# Mutating a nanobody against the toxin RelE

The starting design was a nanobody (VHH) that the model could not place with confidence anywhere on its target, the addiction module toxin RelE from Micrococcales. All structures and binding outcomes described here were computed, and none was measured in an assay.

Target sequence, possibly a single domain of the protein: MKPLDFSPLADEKWAYIVEHDRKLAEAIDPVFDRIESGALPGQMFDNHARFTTVRVHGRDEICAVVWEVKDDHLYVVYVGRSPVS

Starting nanobody: QVQLVESGGGSVQAGGSLRLSCAASGTVSLIEIMGWFRQAPGKEREGVAALATGDGTTYYADSVKGRFTVSLDNAKNTVYLQMNSLKPEDTALYYCAARNIFRPENPVNFNAYYWGQGTQVTVSA

Co-folded model of the target and the binder:
């Protein structure tokens, strides 16, 4: 199992979400577990990146998590509003 | 944006004590659980002790209950692991770990986002 690591941008966005939108943070947090365990392979995004989408039940806004698979870790490069919406 | 730095590892004889420290910096106010993991050579990393930062509740692996105590100094943003009655089986690389969201289902073996580089503890017979 490869540990998760965050780019500086993703870390900043994640910290903002944790601080200001608890319900969204709680919806995203289990996704990180599933990515780390390998239970969520994601869809291909931009050659070497994978993504998944996340929404809070009852909200229209769609958020995305984008990550890269590295040799010794999984590298989260984006957390936030989905670029397709 | 959280950095964790462990210190306090070393060598002791069985029955001895050590105290590990983990200094946290960065956005530490957003951390809801901190804890200690260990990994012996050829074994999987395992949770040892954890502390929920909201109410101070502590959690321990069965193998260390009664011997280890985890605590937090909020003024210094430092988590401690007091290890007493050490056994050779406690020999491992010890890691400090943290996560933003606390979920109570598996607090000792929580999936951490932030890790220190580890400090070695060696207990000789």
């Amino acid at each position: 199992m490869k540990p998760l690591d965050f780019s500086p941008l993703a870390d900043e966005k994640w910290a903002y979400i944790v601080e200001h939108d608890r319900k969204l943070a709680e919806a995203i947090d289990p996704v990180f577990d599933r990515i780390e365990s390998g239970a969520l392979p994601g869809q291909m995004f931009d050659n070497h990146a994978r993504f998944t989408t996340v929404r809070v039940h009852g909200r229209d806004e769609i958020c995305a998590v984008v990550w890269e698979v590295k040799d010794d870790h999984l590298y989260v490069v984006y957390v936030g509003r989905s670029p397709v919406s | 944006q959280v950095q964790l730095v462990e210190s306090g590892g070393g060598s002791v004889q069985a029955g001895g004590s050590l105290r590990l420290s983990c200094a946290a910096s960065g956005t530490v106010s957003l951390i809801e659980i901190m804890g200690w993991f260990r990994q012996a050579p050829g074994k999987e990393r395992e949770g040892v002790a954890a502390l929920a930062t909201g109410d101070g509740t502590t959690y321990y692996a069965d193998s260390v209950k009664g011997r280890f105590t985890v605590s937090l100094d909020n003024a210094k943003n430092t988590v401690y692991l007091q290890m007493n009655s050490l056994k050779p089986e406690d020999t491992a690389l010890y890691y400090c770990a943290a996560r933003n969201i606390f979920r109570p289902e598996n607090p000792v073996n929580f999936n951490a986002y932030y890790w220190g580089q580890g400090t070695q503890v060696t207990v000789s017979a």

Residues are numbered sequentially along each chain, without an antibody scheme. Every mutation was made in the nanobody, and each mutant was compared with the working design, the best one up to that point.

1. I101N exchanged a hydrophobic CDR3 residue, whose contacts were unknown, for a polar amide. The result was a predicted loss. The mutant had no reliable pose either, so contacts could not explain it.

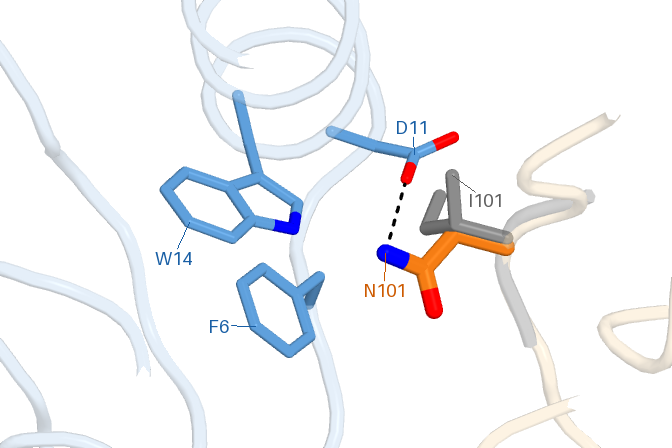
I101N near target F6, D11 and W14, with the old binder laid onto the new pose, the old side chain gray, the new one orange and target residues blue. Here and below, any dashes link polar atoms that lie close in one sampled model; the text goes by what most predictions agree on, which may be fewer bonds.

2. R103N removed a positive charge from CDR3, again with no known partner. Predicted binding stayed about the same. The placement remained uncertain, and arginine was retained.

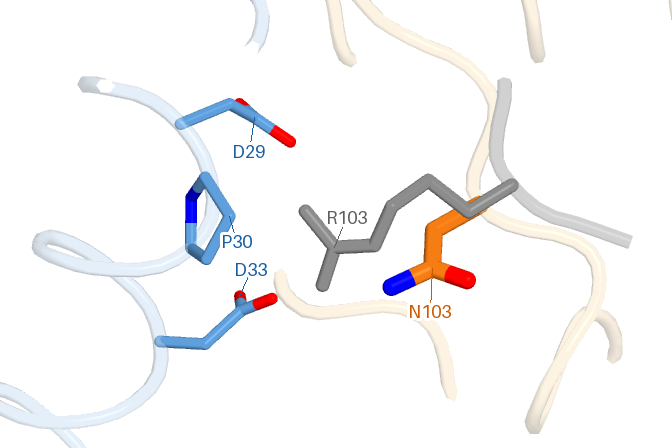
R103N beside target D29, P30 and D33.

3. E32K reversed a charge in CDR1, where the glutamate had no assignable contacts. By the model, this mutant was less likely to bind. With no dependable pose, the cause was unclear.

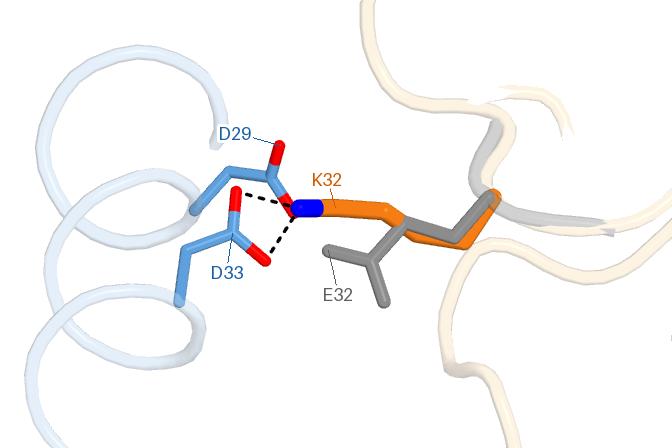
E32K with target D29 and D33, the old binder laid onto the new pose.

4. I101T replaced the still unplaced isoleucine with a smaller, more polar branched residue. It gave a poorer predicted binder. No clear pose emerged, but together with I101N it suggested that polarity was unwelcome here.

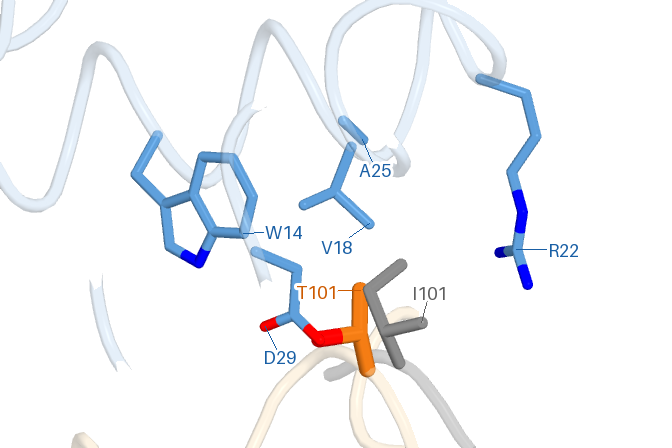
I101T among target W14, V18, R22, A25 and D29.

5. Y114R put a positive charge in place of a CDR3 tyrosine with no established contacts. This brought a predicted gain, and the mutant became the working design. The nanobody now had a defined pose, with R114 forming a salt bridge to target D11. Charge pairing plausibly helped orient it.

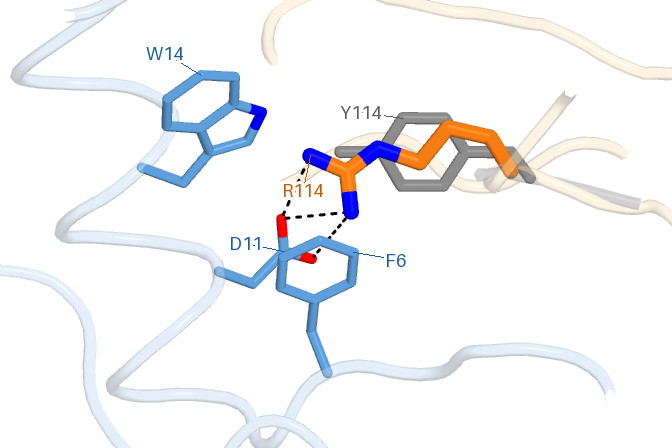
Y114R near target F6, D11 and W14.

6. I101V shortened an isoleucine that now rested against target V18 and D29. The mutation was expected to reduce affinity. Valine still reached D29 but not V18, suggesting that the extra carbon helped fill the site.

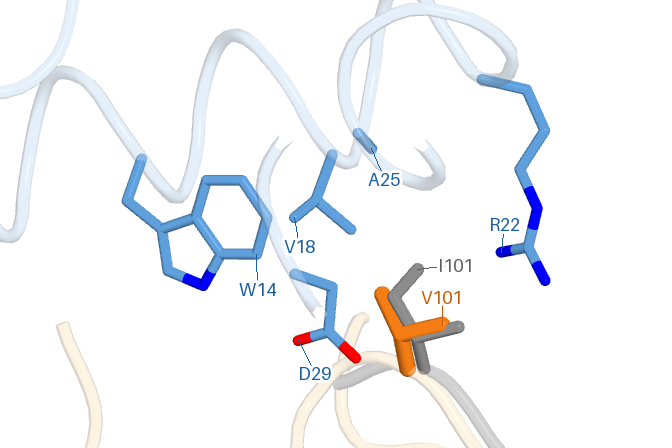
I101V with target W14, V18, R22, A25 and D29.

7. N111G removed a CDR3 side chain that lay against target D33. The mutant was a better predicted binder and was carried forward. Glycine only grazed D33, while nanobody I101 gained contact with target W14, and framework W115 with target P3. Less bulk, or a freer backbone, may have let the nanobody settle more closely.

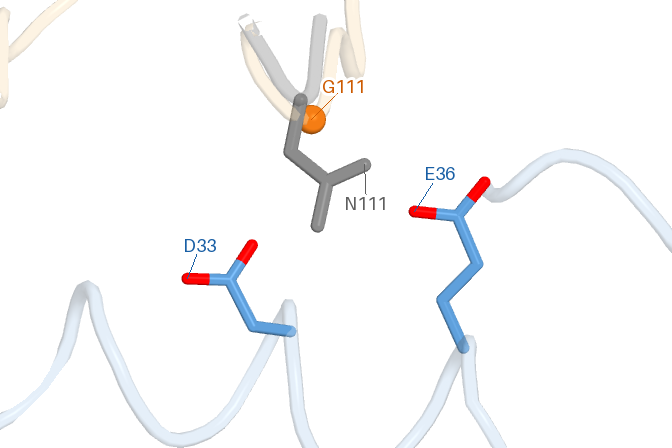
N111G beside target D33 and E36.

8. L30R introduced a charge where a CDR1 leucine sat against helical target residues A15, V18 and E19. A predicted loss followed. Arginine kept touching A15 and E19, adding a hydrogen bond to the A15 backbone and a salt bridge to E19, but it left V18. The polar bonds apparently did not repay the lost hydrophobic contact.

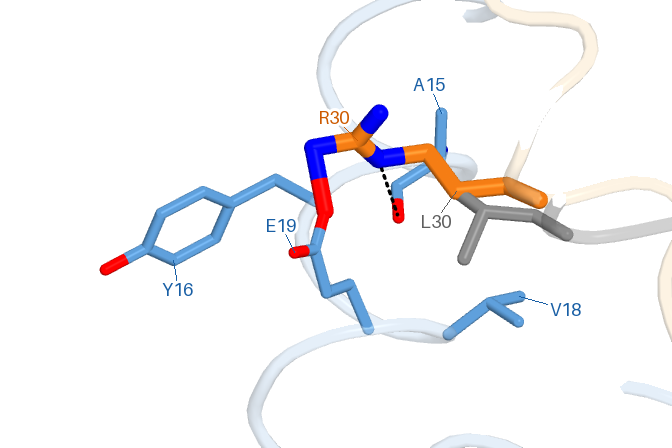
L30R near target A15, Y16, V18 and E19.

9. I101F placed an aromatic ring where isoleucine nestled among target W14, A25, E26 and D29. The predicted loss was large. The model could no longer settle on a pose, perhaps because the rigid ring was too bulky for the site.

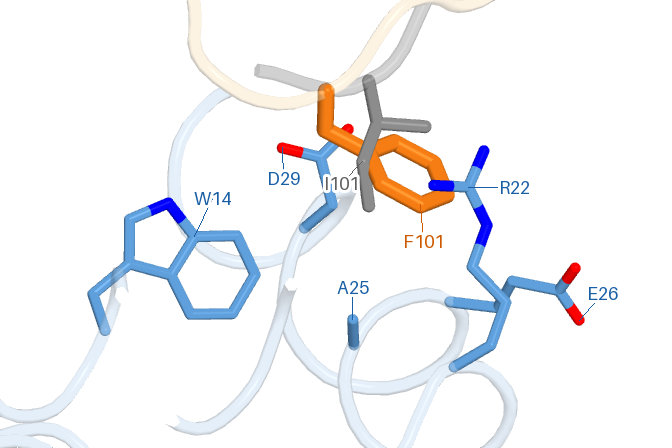
I101F among target W14, R22, A25, E26 and D29.

10. G111S added a small polar side chain where glycine just brushed target D33. The model made this mutant less likely to bind. Serine did form a hydrogen bond to D33, but space or backbone freedom seemed to matter more.

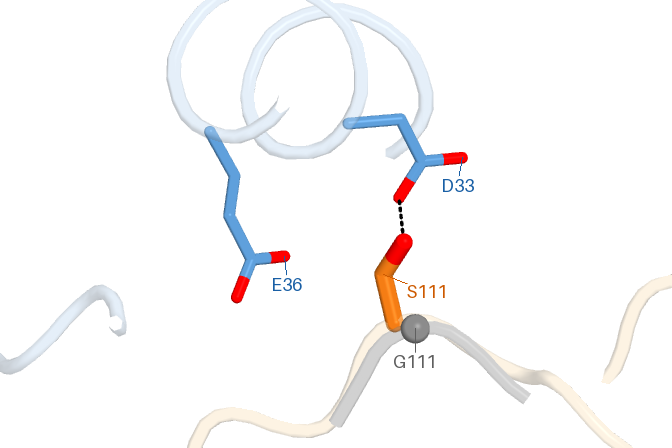
G111S with target D33 and E36.

11. G111A added only a methyl group at the same glancing contact with target D33. It was expected to reduce affinity. Alanine pressed against D33, and nanobody Y113 lost contact with target F32. Glycine had now outperformed asparagine, serine and alanine, suggesting that even a small side chain disturbed the loop's fit.

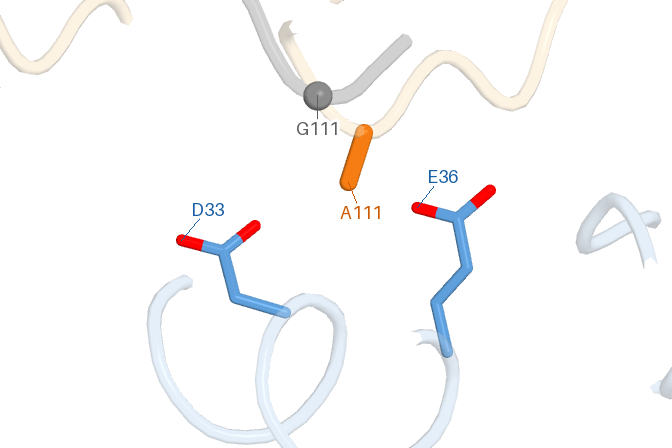
G111A with target D33 and E36.

12. R103V substituted a short hydrophobic residue for an arginine that now formed salt bridges with target D29 and D33. The mutant was a far poorer predicted binder. Its placement became uncertain, which suggested that those bridges anchored this working design.

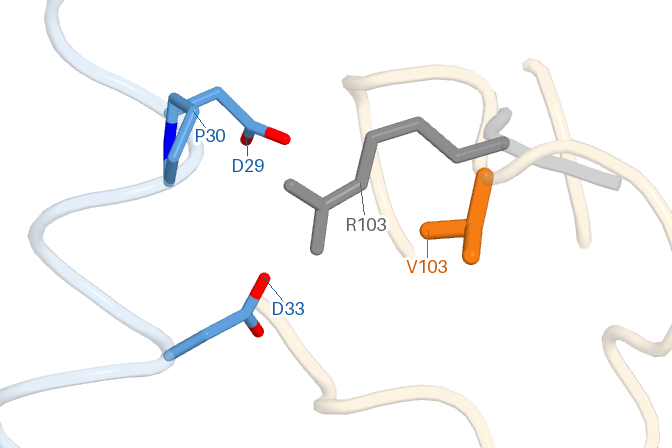
R103V near target D29, P30 and D33, the mutant laid onto the earlier pose.

13. R103Y traded the same arginine, and its bridges to target D29 and D33, for a large neutral side chain. This produced a large predicted loss. No reliable pose remained, so size and hydrogen bonding capacity apparently could not stand in for the charge.

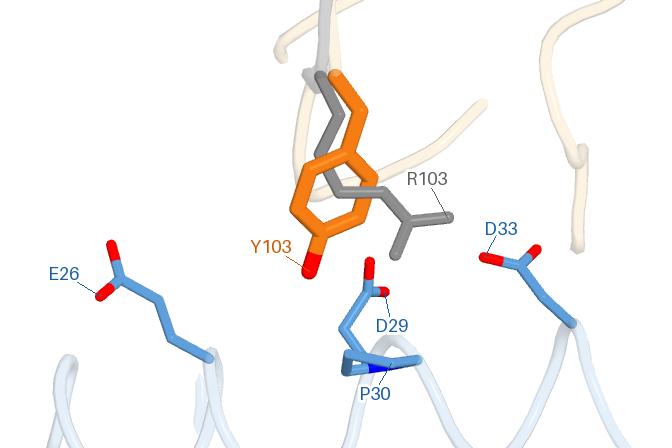
R103Y near target E26, D29, P30 and D33, the mutant laid onto the earlier pose.

14. Y113R replaced a CDR3 tyrosine that lay against target L4, F6, W14 and F32 and hydrogen bonded to W14 and D29. The predicted gain was large, and the mutation joined the working design. Arginine kept contact with target F6 and F32, hydrogen bonded to the D29 backbone and formed salt bridges with D29 and D33. It probably suited this boundary between aromatic and acidic surfaces by offering both a hydrocarbon stem and a charged tip. Elsewhere in the nanobody, R99 lost its hydrogen bond to the target D29 backbone, I101 left target W14, and R103 lost its bridge to target D29.

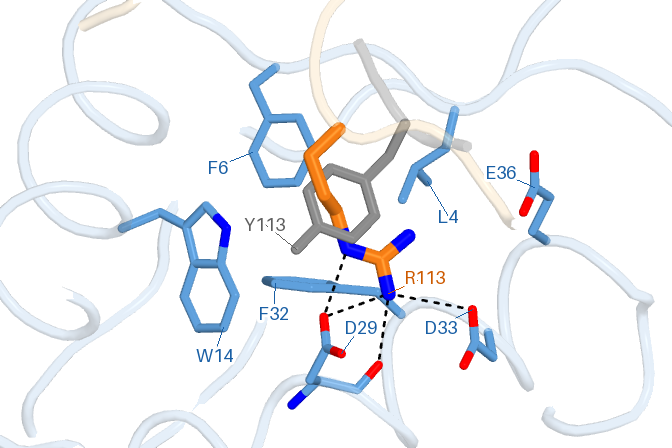
Y113R among target L4, F6, W14, D29, F32, D33 and E36.

15. L30Q put a polar amide where leucine touched target V18 and E19. By the model, the mutant was far less likely to bind. Glutamine instead met target A15 and hydrogen bonded to its backbone. Nanobody I101 regained target W14, but framework W115 lost a hydrogen bond to the backbone of target L4. As with L30R, giving up the hydrophobic contact with V18 was a likely cost.

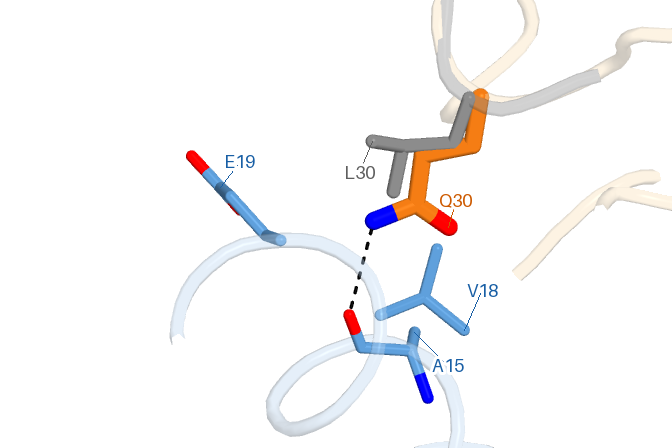
L30Q beside target A15, V18 and E19.

16. I101L moved the branch point of a side chain lying against target R22, A25, E26 and D29. Predicted affinity was essentially unchanged, and isoleucine stayed. Leucine touched the same residues, suggesting that size and hydrophobicity mattered more than exact shape.

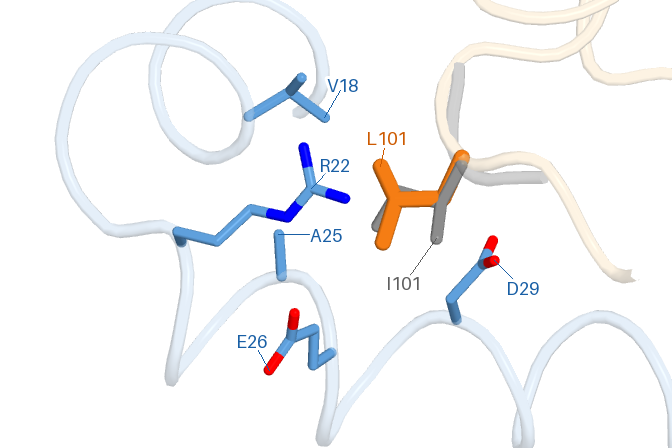
I101L among target V18, R22, A25, E26 and D29.

17. I101D brought a negative charge to that same contact with target R22, A25, E26 and D29. It was expected to reduce affinity sharply. The mutant lacked a defined pose, probably because aspartate both removed hydrophobic surface and repelled target E26 and D29.

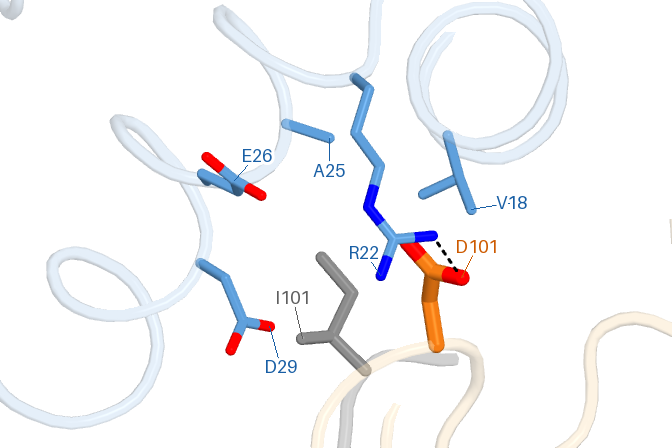
I101D among target V18, R22, A25, E26 and D29.

18. R103P put proline in place of an arginine that by now only skimmed target D29, P30 and D33. The mutant was a better predicted binder and was kept. Proline made no lasting target contact, so contacts did not explain the gain. With nanobody R113 engaging the aspartates, the charge at 103 may have become dispensable, leaving proline free to stiffen the loop.

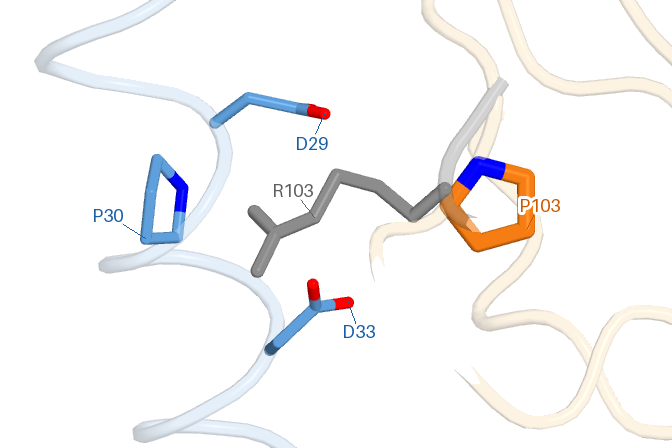
R103P beside target D29, P30 and D33.

The best design overall combined R103P, N111G, Y113R and Y114R. It was a far better predicted binder than the start and had a confidently modelled interface.

Final nanobody: QVQLVESGGGSVQAGGSLRLSCAASGTVSLIEIMGWFRQAPGKEREGVAALATGDGTTYYADSVKGRFTVSLDNAKNTVYLQMNSLKPEDTALYYCAARNIFPPENPVNFGARRWGQGTQVTVSA

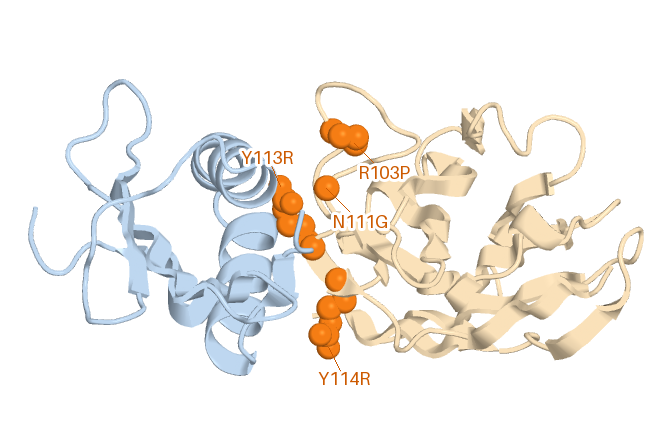
The final complex, with the target pale blue, the nanobody pale orange and side chains that differ from the start as orange spheres.

Against this target, the predictions favored positive charge facing the acidic residues D29 and D33, flanked by hydrophobic packing. Nanobody R99 and R113 supplied that charge, with R113 also lying against target F6 and F32. Nanobody position 30 favored leucine against target A15, V18 and E19, and position 101 favored isoleucine or leucine against target R22, A25, E26 and D29. Around this core, nanobody E32 paired with target R22, while nanobody N100 hydrogen bonded to target W14 and touched V18. Framework E44, R45 and W115 held the target's N-terminal segment at M1, P3 and L4.

Other preferences in CDR3 seemed less direct. Position 111 favored glycine, and arginine beat tyrosine at 114, although its early salt bridge was absent from the final interface, where nanobody Q1 touched target D11. Position 103 depended on context: replacing arginine was very costly while it bridged the aspartates, but proline was favored once R113 had taken up that role.

The predictions disfavored polar or charged replacements for nanobody L30, lysine at 32, the side chains tried at 111, and smaller, polar, acidic or aromatic residues at 101. An added hydrogen bond or salt bridge was not enough when it appeared to cost hydrophobic packing or the fit of the loop.